# Side-chain swaps in a minibinder against a PfkB-family carbohydrate kinase

## The binding surface

The surface covered by the binder centred on a largely hydrophobic strand near the N-terminus of the target, a carbohydrate kinase PfkB domain-containing protein from Pseudomonadota. Helical residues and loops flanked this strand.

Target sequence: MSHDVSVVGLYILDVLGRPVDAIPPGGNVEFIDEIRLTVAGTAGGTVVDLAKLGLNCLAVGAVGDDEKADFVIATLQRFGVDTAQMQRLKGVPTSASILNIRHNGDRPALHARGASDHFEIVGQCAGCSAGAADHPSWRNWSSGQA

Starting sequence of the 75-residue minibinder: GSKTYTAVVIPGSPPFAYNKKAKALLIRYDKDDGKLEVQPVDAVIKKNPDDPNTVLLELYDDGELVATLTIPLPQ

Folding the sequences together gives this model.
């Protein structure tokens, strides 16, 4: 089987709620218009876009062995993306974010690290002897936000 | 804080030859400000001497290493 491209990187599940301007205090319940699930991550978004442009794409990344992973894989397949190289990692959840979309369009996020966070690129100068000094886990290039 | 997410678009599909350059695109995306940067790079896949269950994807710009990804090998 041949592919035009392979897309390597972060594949996550986004759970989007709209509108959410604030989390209600206590145990209160607020009603919103929509909750959606989408495949995201820089690689996830890129591979879907390239598939929509007509390229034969292979997704390369990691998900957990959970229901979130089932959604991510099925969604990629629905767009015609080959998922044979998506790894299902035991013992870790699929990486996911909750996006609280405000009326003004802002999208503050809560991110739960998981399988795809192990694929993250280690630094822009990883070959400049500044590579990971401990476990060969990958890290986000930013320390301030999930 | 800002978060930069990375993806690599490599022509073709596995198996890739070890130690052979291929033209690829390095994509960086800052989720907080929406900036997307695309950088042409040379990609080289190498065995990971520290973990035989992974390979290293090294990305070079004009001969300078700019990023390395660790990719688990499939079962």
């Amino acid at each position: 089987m041949s592919h035009d491209v392979s897309v390597v990187g972060l594949y996550i599940l986004d759970v989007l709620g709209r509108p959410v301007d604030a989390i209600p205090p206590g145990g209160n319940v607020e009603f919103i218009d929509e909750i959606r699930l989408t495949v995201a991550g820089t690689a996830g978004g890129t591979v879907v876009d390239l598939a929509k442009l007509g390229l034969n794409c292979l997704a390369v990344g990691a998900v957990g062995d959970d229901e979130k992973a089932d959604f991510v894989i099925a969604t990629l397949q629905r767009f015609g993306v080959d998922t044979a190289q998506m790894q299902r990692l035991k013992g870790v959840p699929t990486s996911a974010s909750i996006l609280n979309i405000r009326h003004n369009g802002d999208r503050p996020a809560l991110h739960a690290r998981g399988a795809s966070d192990h694929f993250e690129i280690v630094g822009q100068c990883a070959g400049c002897s500044a590579g990971a000094a401990d476990h060969p886990s990958w890290r986000n290039w930013s320390s301030g936000q999930a | 804080g800002s978060k930069t997410y990375t993806a690599v678009v490599i022509p073709g599909s596995p198996p890739f030859a070890y130690n052979k350059k291929a033209k690829a695109l390095l994509i960086r995306y800052d989720k907080d400000d929406g900036k997307l940067e695309v950088q042409p790079v040379d990609a080289v896949i190498k065995k990971n001497p520290d973990d035989p269950n992974t390979v290293l994807l090294e990305l070079y710009d004009d001969g300078e290493l700019v990023a390395t990804l660790t990719i688990p090998l499939p079962q």

All structures and outcomes described here were computed, and none was measured in an experiment.

In the starting model, the binder's first strand paired with the target's strand. Backbone hydrogen bonds joined binder V8 to target V8, binder I10 to target S6, and binder G12 to target D4 and S6. Binder A7 and I27 rested against the target helix bearing T42, while the binder's fifth strand ran past target F119 to V122. Each step was made on, and compared with, the best design so far, called the reference.

## Step 1: T4→V and P72→A

For the variant with T4→V and P72→A, the interface was predicted to bind about as well as the reference. Binder position 4, in a loop, had no persistent partner as either threonine or valine. On the fifth strand, P72 had lain against target F119, whereas alanine met target Q87. The binder shifted, and its S13 gained a hydrogen bond to the backbone of target H3. These changes may have offset one another, and neither swap was kept.

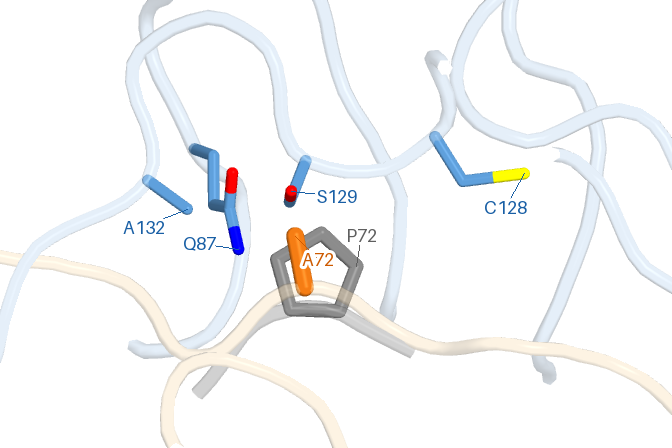
P72→A near target Q87, C128, S129 and A132, with the old binder laid onto the new pose; in the close-ups the old side chain is gray, the new one orange and target residues blue. Dashes in these pictures mark polar contacts in a single prediction; the text follows the consensus of the predictions, so the two can differ.

## Step 2: K3→H

There was reason to expect that K3→H made binding neither stronger nor weaker. Neither side chain at this loop position held on to the target. The binder did resettle: its T4 replaced Y5 against target L10, and its T6 replaced A7 at target T42 and A43. Because neighbours took over the same sites, the exchange plausibly cost little. The reference was unchanged.

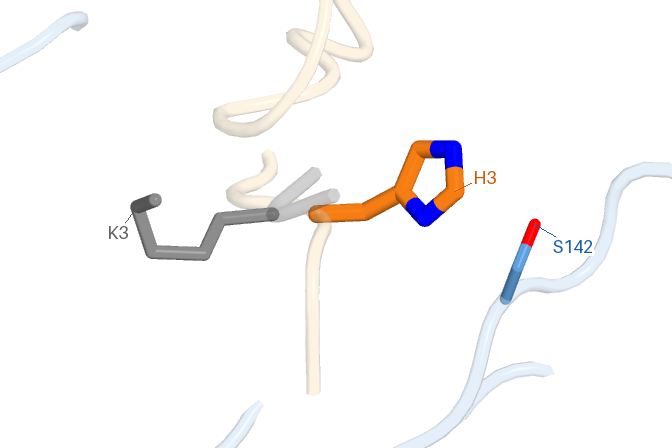
K3→H near target S142, with the old binder laid onto the new pose.

## Step 3: S2→L and T4→M

For S2→L with T4→M, the predicted verdict on binding was neutral. Both binder loop residues had been free of lasting contacts. With the binder repositioned, leucine grazed target S129 and methionine lay against target G127. Such small polar or backbone surfaces probably offered larger hydrophobic side chains little burial, and the pair was set aside.

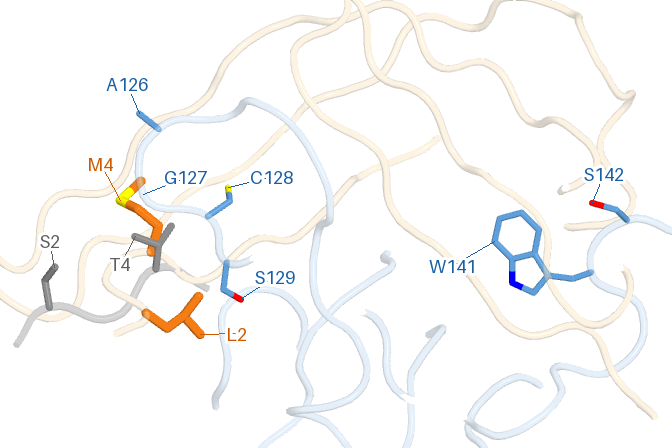
S2→L and T4→M beside target A126 to S129, W141 and S142.

## Step 4: R28→E

With R28→E, affinity for the target was expected to stay put. The swap reversed a charge on the binder's second strand, but neither residue engaged the target consistently. Much as in step 2, the first strand moved: binder T4 took over target L10, Y5 moved to target I121, and T6 bonded to the backbone of target A43 as A7 lost its helix contacts. The charge appeared unimportant in this design, and arginine stayed.

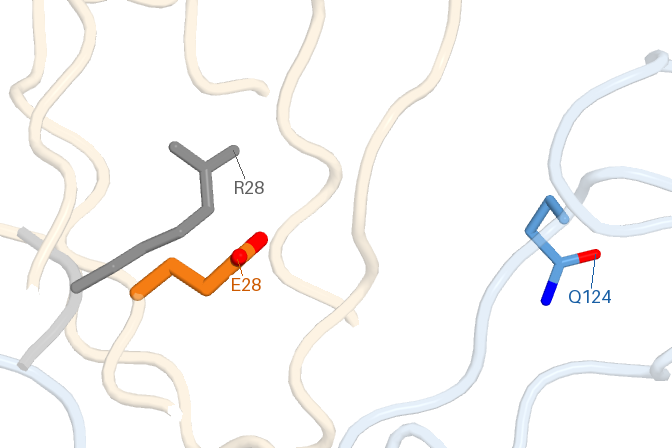
R28→E near target Q124.

## Step 5: Y5→H and E37→T

Modelled binding under Y5→H and E37→T was essentially preserved. In a shifted pose, histidine on the binder's first strand kept tyrosine's contact with target L10 and added a backbone hydrogen bond to target T42. Binder position 37, on the third strand, had no regular partner before or after. The added bond brought no evident benefit, and the swaps were dropped.

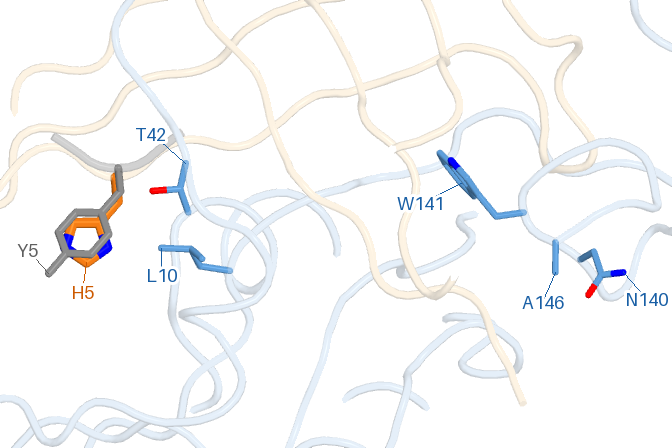
Y5→H among target L10, T42, N140, W141 and A146.

## Step 6: V9→K and I27→Q

The predicted grip of the variant with V9→K and I27→Q loosened sharply. Binder V9 had nestled among target V5, V7 and L50, and binder I27 had covered target T42 and T46. After the swaps, the binder could not be placed reliably. Burying a charged lysine among aliphatic residues is costly, and glutamine is a more polar cover for threonine methyl groups than isoleucine. Either could have been responsible, and both were discarded.

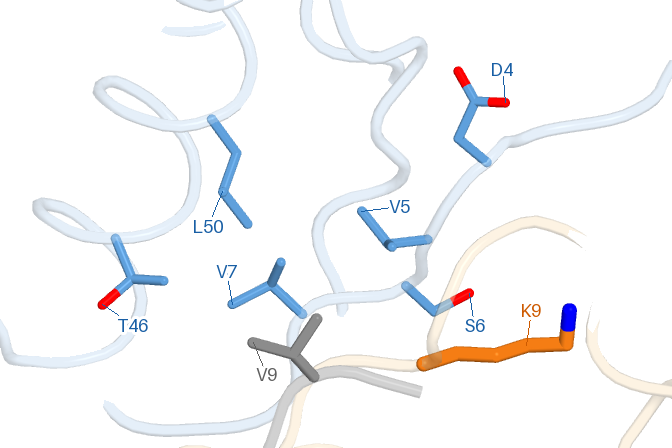
V9→K beside target D4 to V7, T46 and L50, with the variant laid onto the earlier design's pose.

## Step 7: Y5→F

The Y5→F interface was computed to bind much like the reference. Phenylalanine remained against target L10 and, as the binder moved, formed the backbone hydrogen bond to target T42 seen with histidine. The tyrosine hydroxyl therefore seemed dispensable, although removing it gave no advantage. The reference kept Y5.

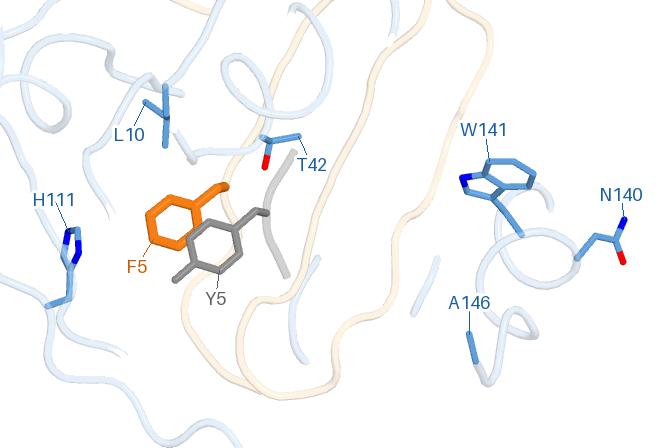
Y5→F among target L10, T42, H111, N140, W141 and A146.

## Step 8: A67→G and T70→N

A67→G with T70→N was expected to leave binding roughly as strong as before. On the binder's fifth strand, glycine brushed target I121 and G123 just as alanine had. T70 had skimmed target H118 and F119, while asparagine reached only H118, and binder I71 lost its contact with target V8. The two swapped side chains had probably contributed little, and the reference stood.

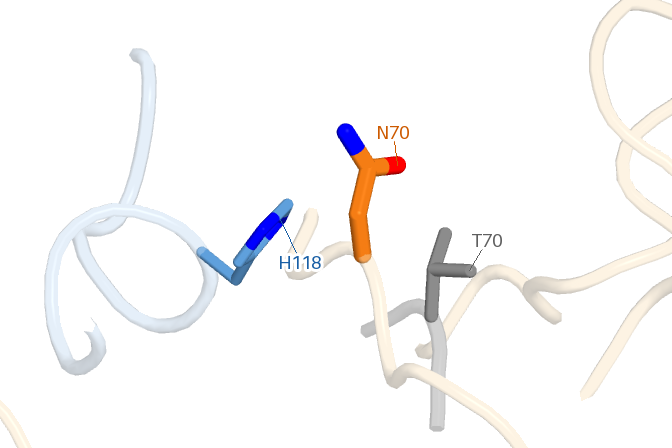
T70→N beside target H118.

## Step 9: G12→L and T70→W

The computed verdict on G12→L with T70→W was strongly unfavorable. Binder G12, in the loop just after the first strand, had hydrogen bonded through its backbone to target D4 and S6, whereas T70 had been marginal. The variant had no dependable bound arrangement. Glycine permits close approaches and backbone angles that leucine does not, which made position 12 a plausible cause, though the bulky tryptophan could not be excluded. Neither swap was retained.

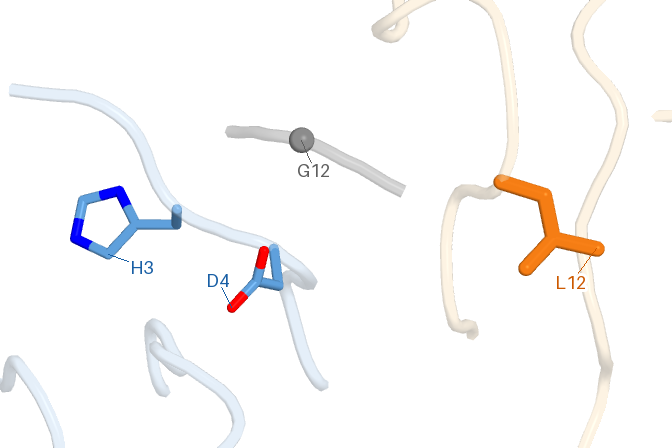
G12→L near target H3 and D4, with the variant laid onto the earlier design's pose.

## Step 10: V8→A and I10→L

With V8→A and I10→L, predicted affinity fell steeply. The original binder residues had paired with the backbone of target V8 and S6, respectively, but the variant yielded no trustworthy complex. Alanine and leucine can make the same backbone bonds, so the explanation probably lay in side-chain shape: valine and isoleucine branch at the β-carbon and favor extended strands. The swaps were not tested separately, and both were rejected.

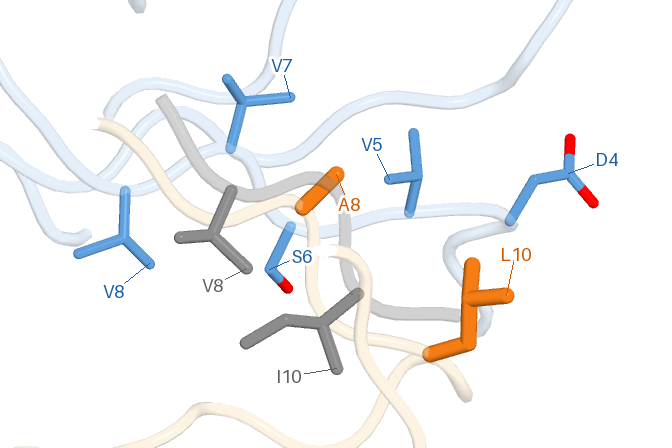
V8→A and I10→L along target D4 to V8.

## Step 11: L69→D

Modelled binding under L69→D was improved. Leucine on the binder's fifth strand had rested against target I121, while aspartate made only glancing contact with target F119, E120, I121 and W141. The binder repositioned, and its L73 came against target V60. Aspartate's own contacts did not explain the gain, which may have come from this new seating. The variant became the reference.

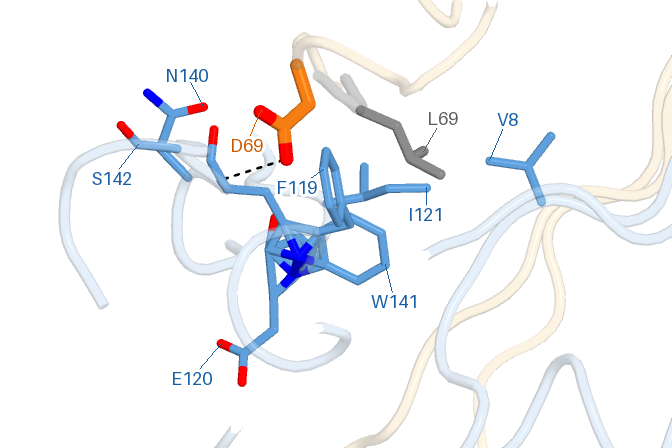
L69→D near target V8, F119 to I121 and N140 to S142.

## Step 12: A7→Y

The grip of the A7→Y variant was predicted to loosen greatly. Alanine on the binder's first strand had fitted against target T42 and A43, and with tyrosine no reliable placement emerged. The space between the paired strands and the target helix was probably too tight for an aromatic ring. The reference retained A7.

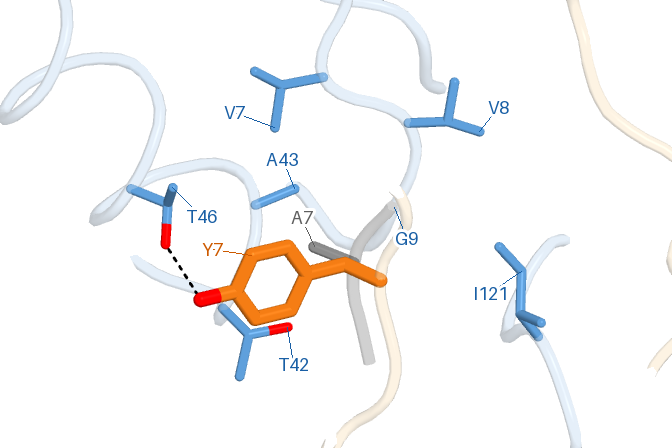
A7→Y among target V7 to G9, T42, A43, T46 and I121.

## Step 13: Y5→F and G12→D

For Y5→F with G12→D, the interface was predicted to bind far worse. In the current reference, binder Y5 touched target L10 and bonded through its backbone to target T42, while binder G12 bonded to target D4 and S6. The variant's position was left uncertain. Since Y5→F alone had been neutral on the starting design, G12→D was the likelier cause. Like leucine in step 9, aspartate added a side chain where there had been none, and it may also have repelled target D4. The pair was abandoned.

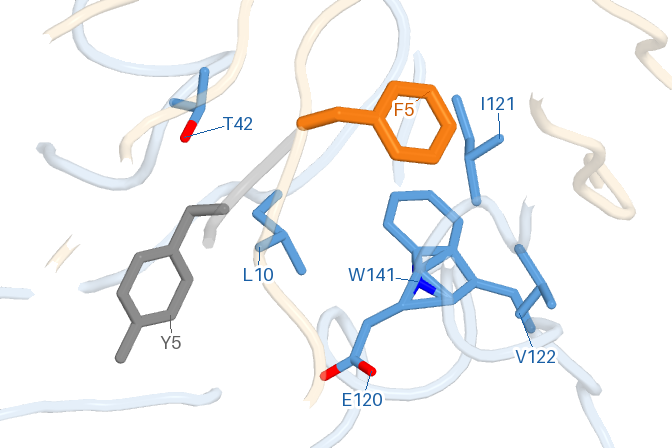
Y5→F near target L10, T42, E120 to V122 and W141, with the variant laid onto the earlier design's pose.

## Step 14: I10→M

There was reason to expect much weaker binding from I10→M. Methionine kept the backbone hydrogen bond to target S6, and in the shifted complex binder I71 and P74 gained contacts with target F119 and Q85, respectively. The contacts thus did not account for the loss. As with leucine in step 10, the missing β-branch may have left the pairing strand less well ordered. Isoleucine stayed.

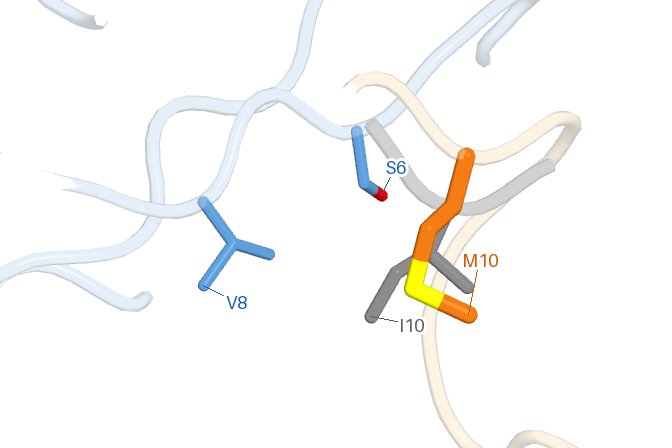
I10→M beside target S6 and V8.

## Step 15: P11→V and S13→Y

For P11→V with S13→Y, the predicted verdict was heavily unfavorable. Binder P11, at the end of the first strand, had only brushed target D4 and V5, while binder S13 had lain against target H3 and hydrogen bonded to it. The variant could not be positioned with confidence. Losing proline's rigidity or replacing a compact serine with a large ring could each have disturbed the turn around G12. Neither was carried forward.

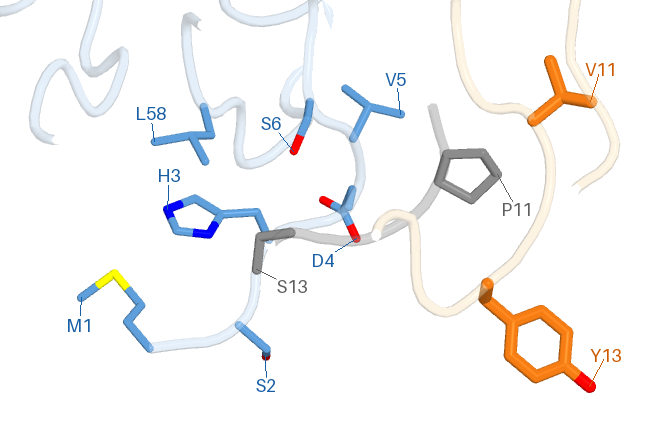
P11→V and S13→Y near target M1 to S6 and L58, with the variant laid onto the earlier design's pose.

## Step 16: I27→T and Q39→I

With I27→T and Q39→I, affinity was expected to drop markedly. Binder I27 had covered target T42 and T46, but the shorter threonine only grazed T42. On the binder's third strand, isoleucine skimmed target W141 where glutamine had had no lasting partner. The binder moved, and its T6 gained a backbone hydrogen bond to target T42. Poorer hydrophobic cover of the helix would fit both this result and step 6, although neither isolated position 27. The reference was unchanged.

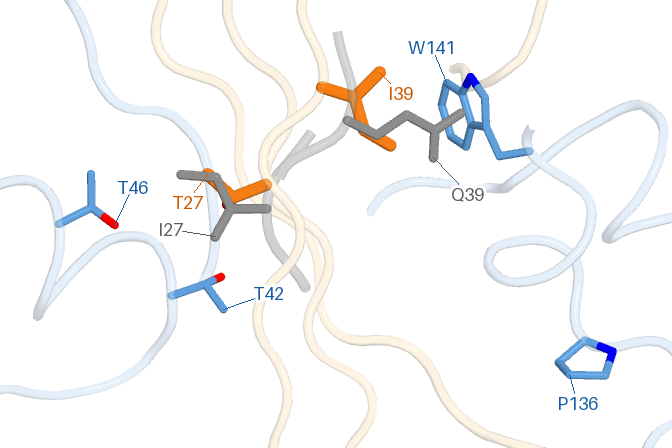
I27→T and Q39→I near target T42, T46, P136 and W141.

## Step 17: Y5→N and P72→Y

Predicted binding under Y5→N and P72→Y was improved. Asparagine preserved binder position 5's contact with target L10 and its backbone hydrogen bond to target T42. Binder P72 had by now been lying against target V60, G61, Q87 and F119; tyrosine kept Q87 and F119 and traded the others for A62 and L89. As the binder adjusted, its F16 met target S6 and its I27 left target T46. An aromatic ring plausibly suited the partly hydrophobic patch around target L89 and F119, but the gain belonged to the pair. Both swaps entered the reference.

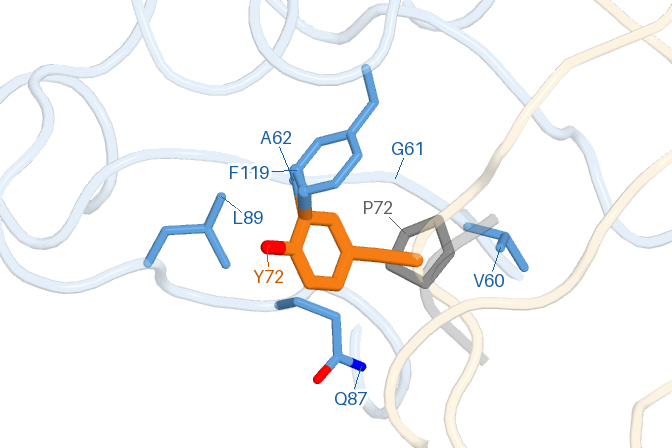
P72→Y among target V60 to A62, Q87, L89 and F119.

## The final design

The best design overall carried Y5→N, L69→D and P72→Y. It was predicted to bind far better than the starting design, with a confidently modelled interface.

Final sequence: GSKTNTAVVIPGSPPFAYNKKAKALLIRYDKDDGKLEVQPVDAVIKKNPDDPNTVLLELYDDGELVATDTIYLPQ

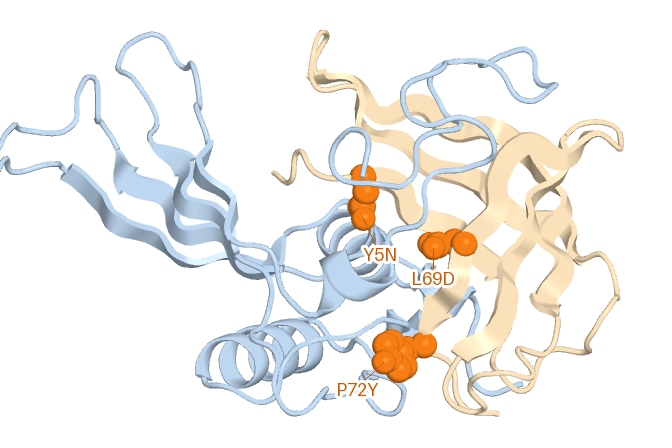
The whole final complex, with the target pale blue, the binder pale orange and the side chains that differ from the start as orange spheres.

## What this target wants from a binder

The predictions favored a binder strand paired with target D4 to V8. Its preferred pattern was a small residue at binder position 7 against target T42 and A43, β-branched residues at 8 and 10, and an aliphatic residue at 9 facing target V5 and L50. The adjoining P11, G12 and S13, and a hydrophobic I27 over target T42, were best left intact, though much of this evidence came from paired swaps.

Binder position 5 accepted aromatic or polar side chains, and the swaps tried at 2 to 4, 28, 37 and 67 made little predicted difference. The favored arrangement of the fifth strand had aspartate at 69 and, in combination with N5, tyrosine at 72 against target A62, Q87, L89 and F119.

The predictions argued most directly against a large ring at binder position 7 and methionine at 10. Less certainly, they argued against charge at 9, a side chain at 12 and polar replacements at 27.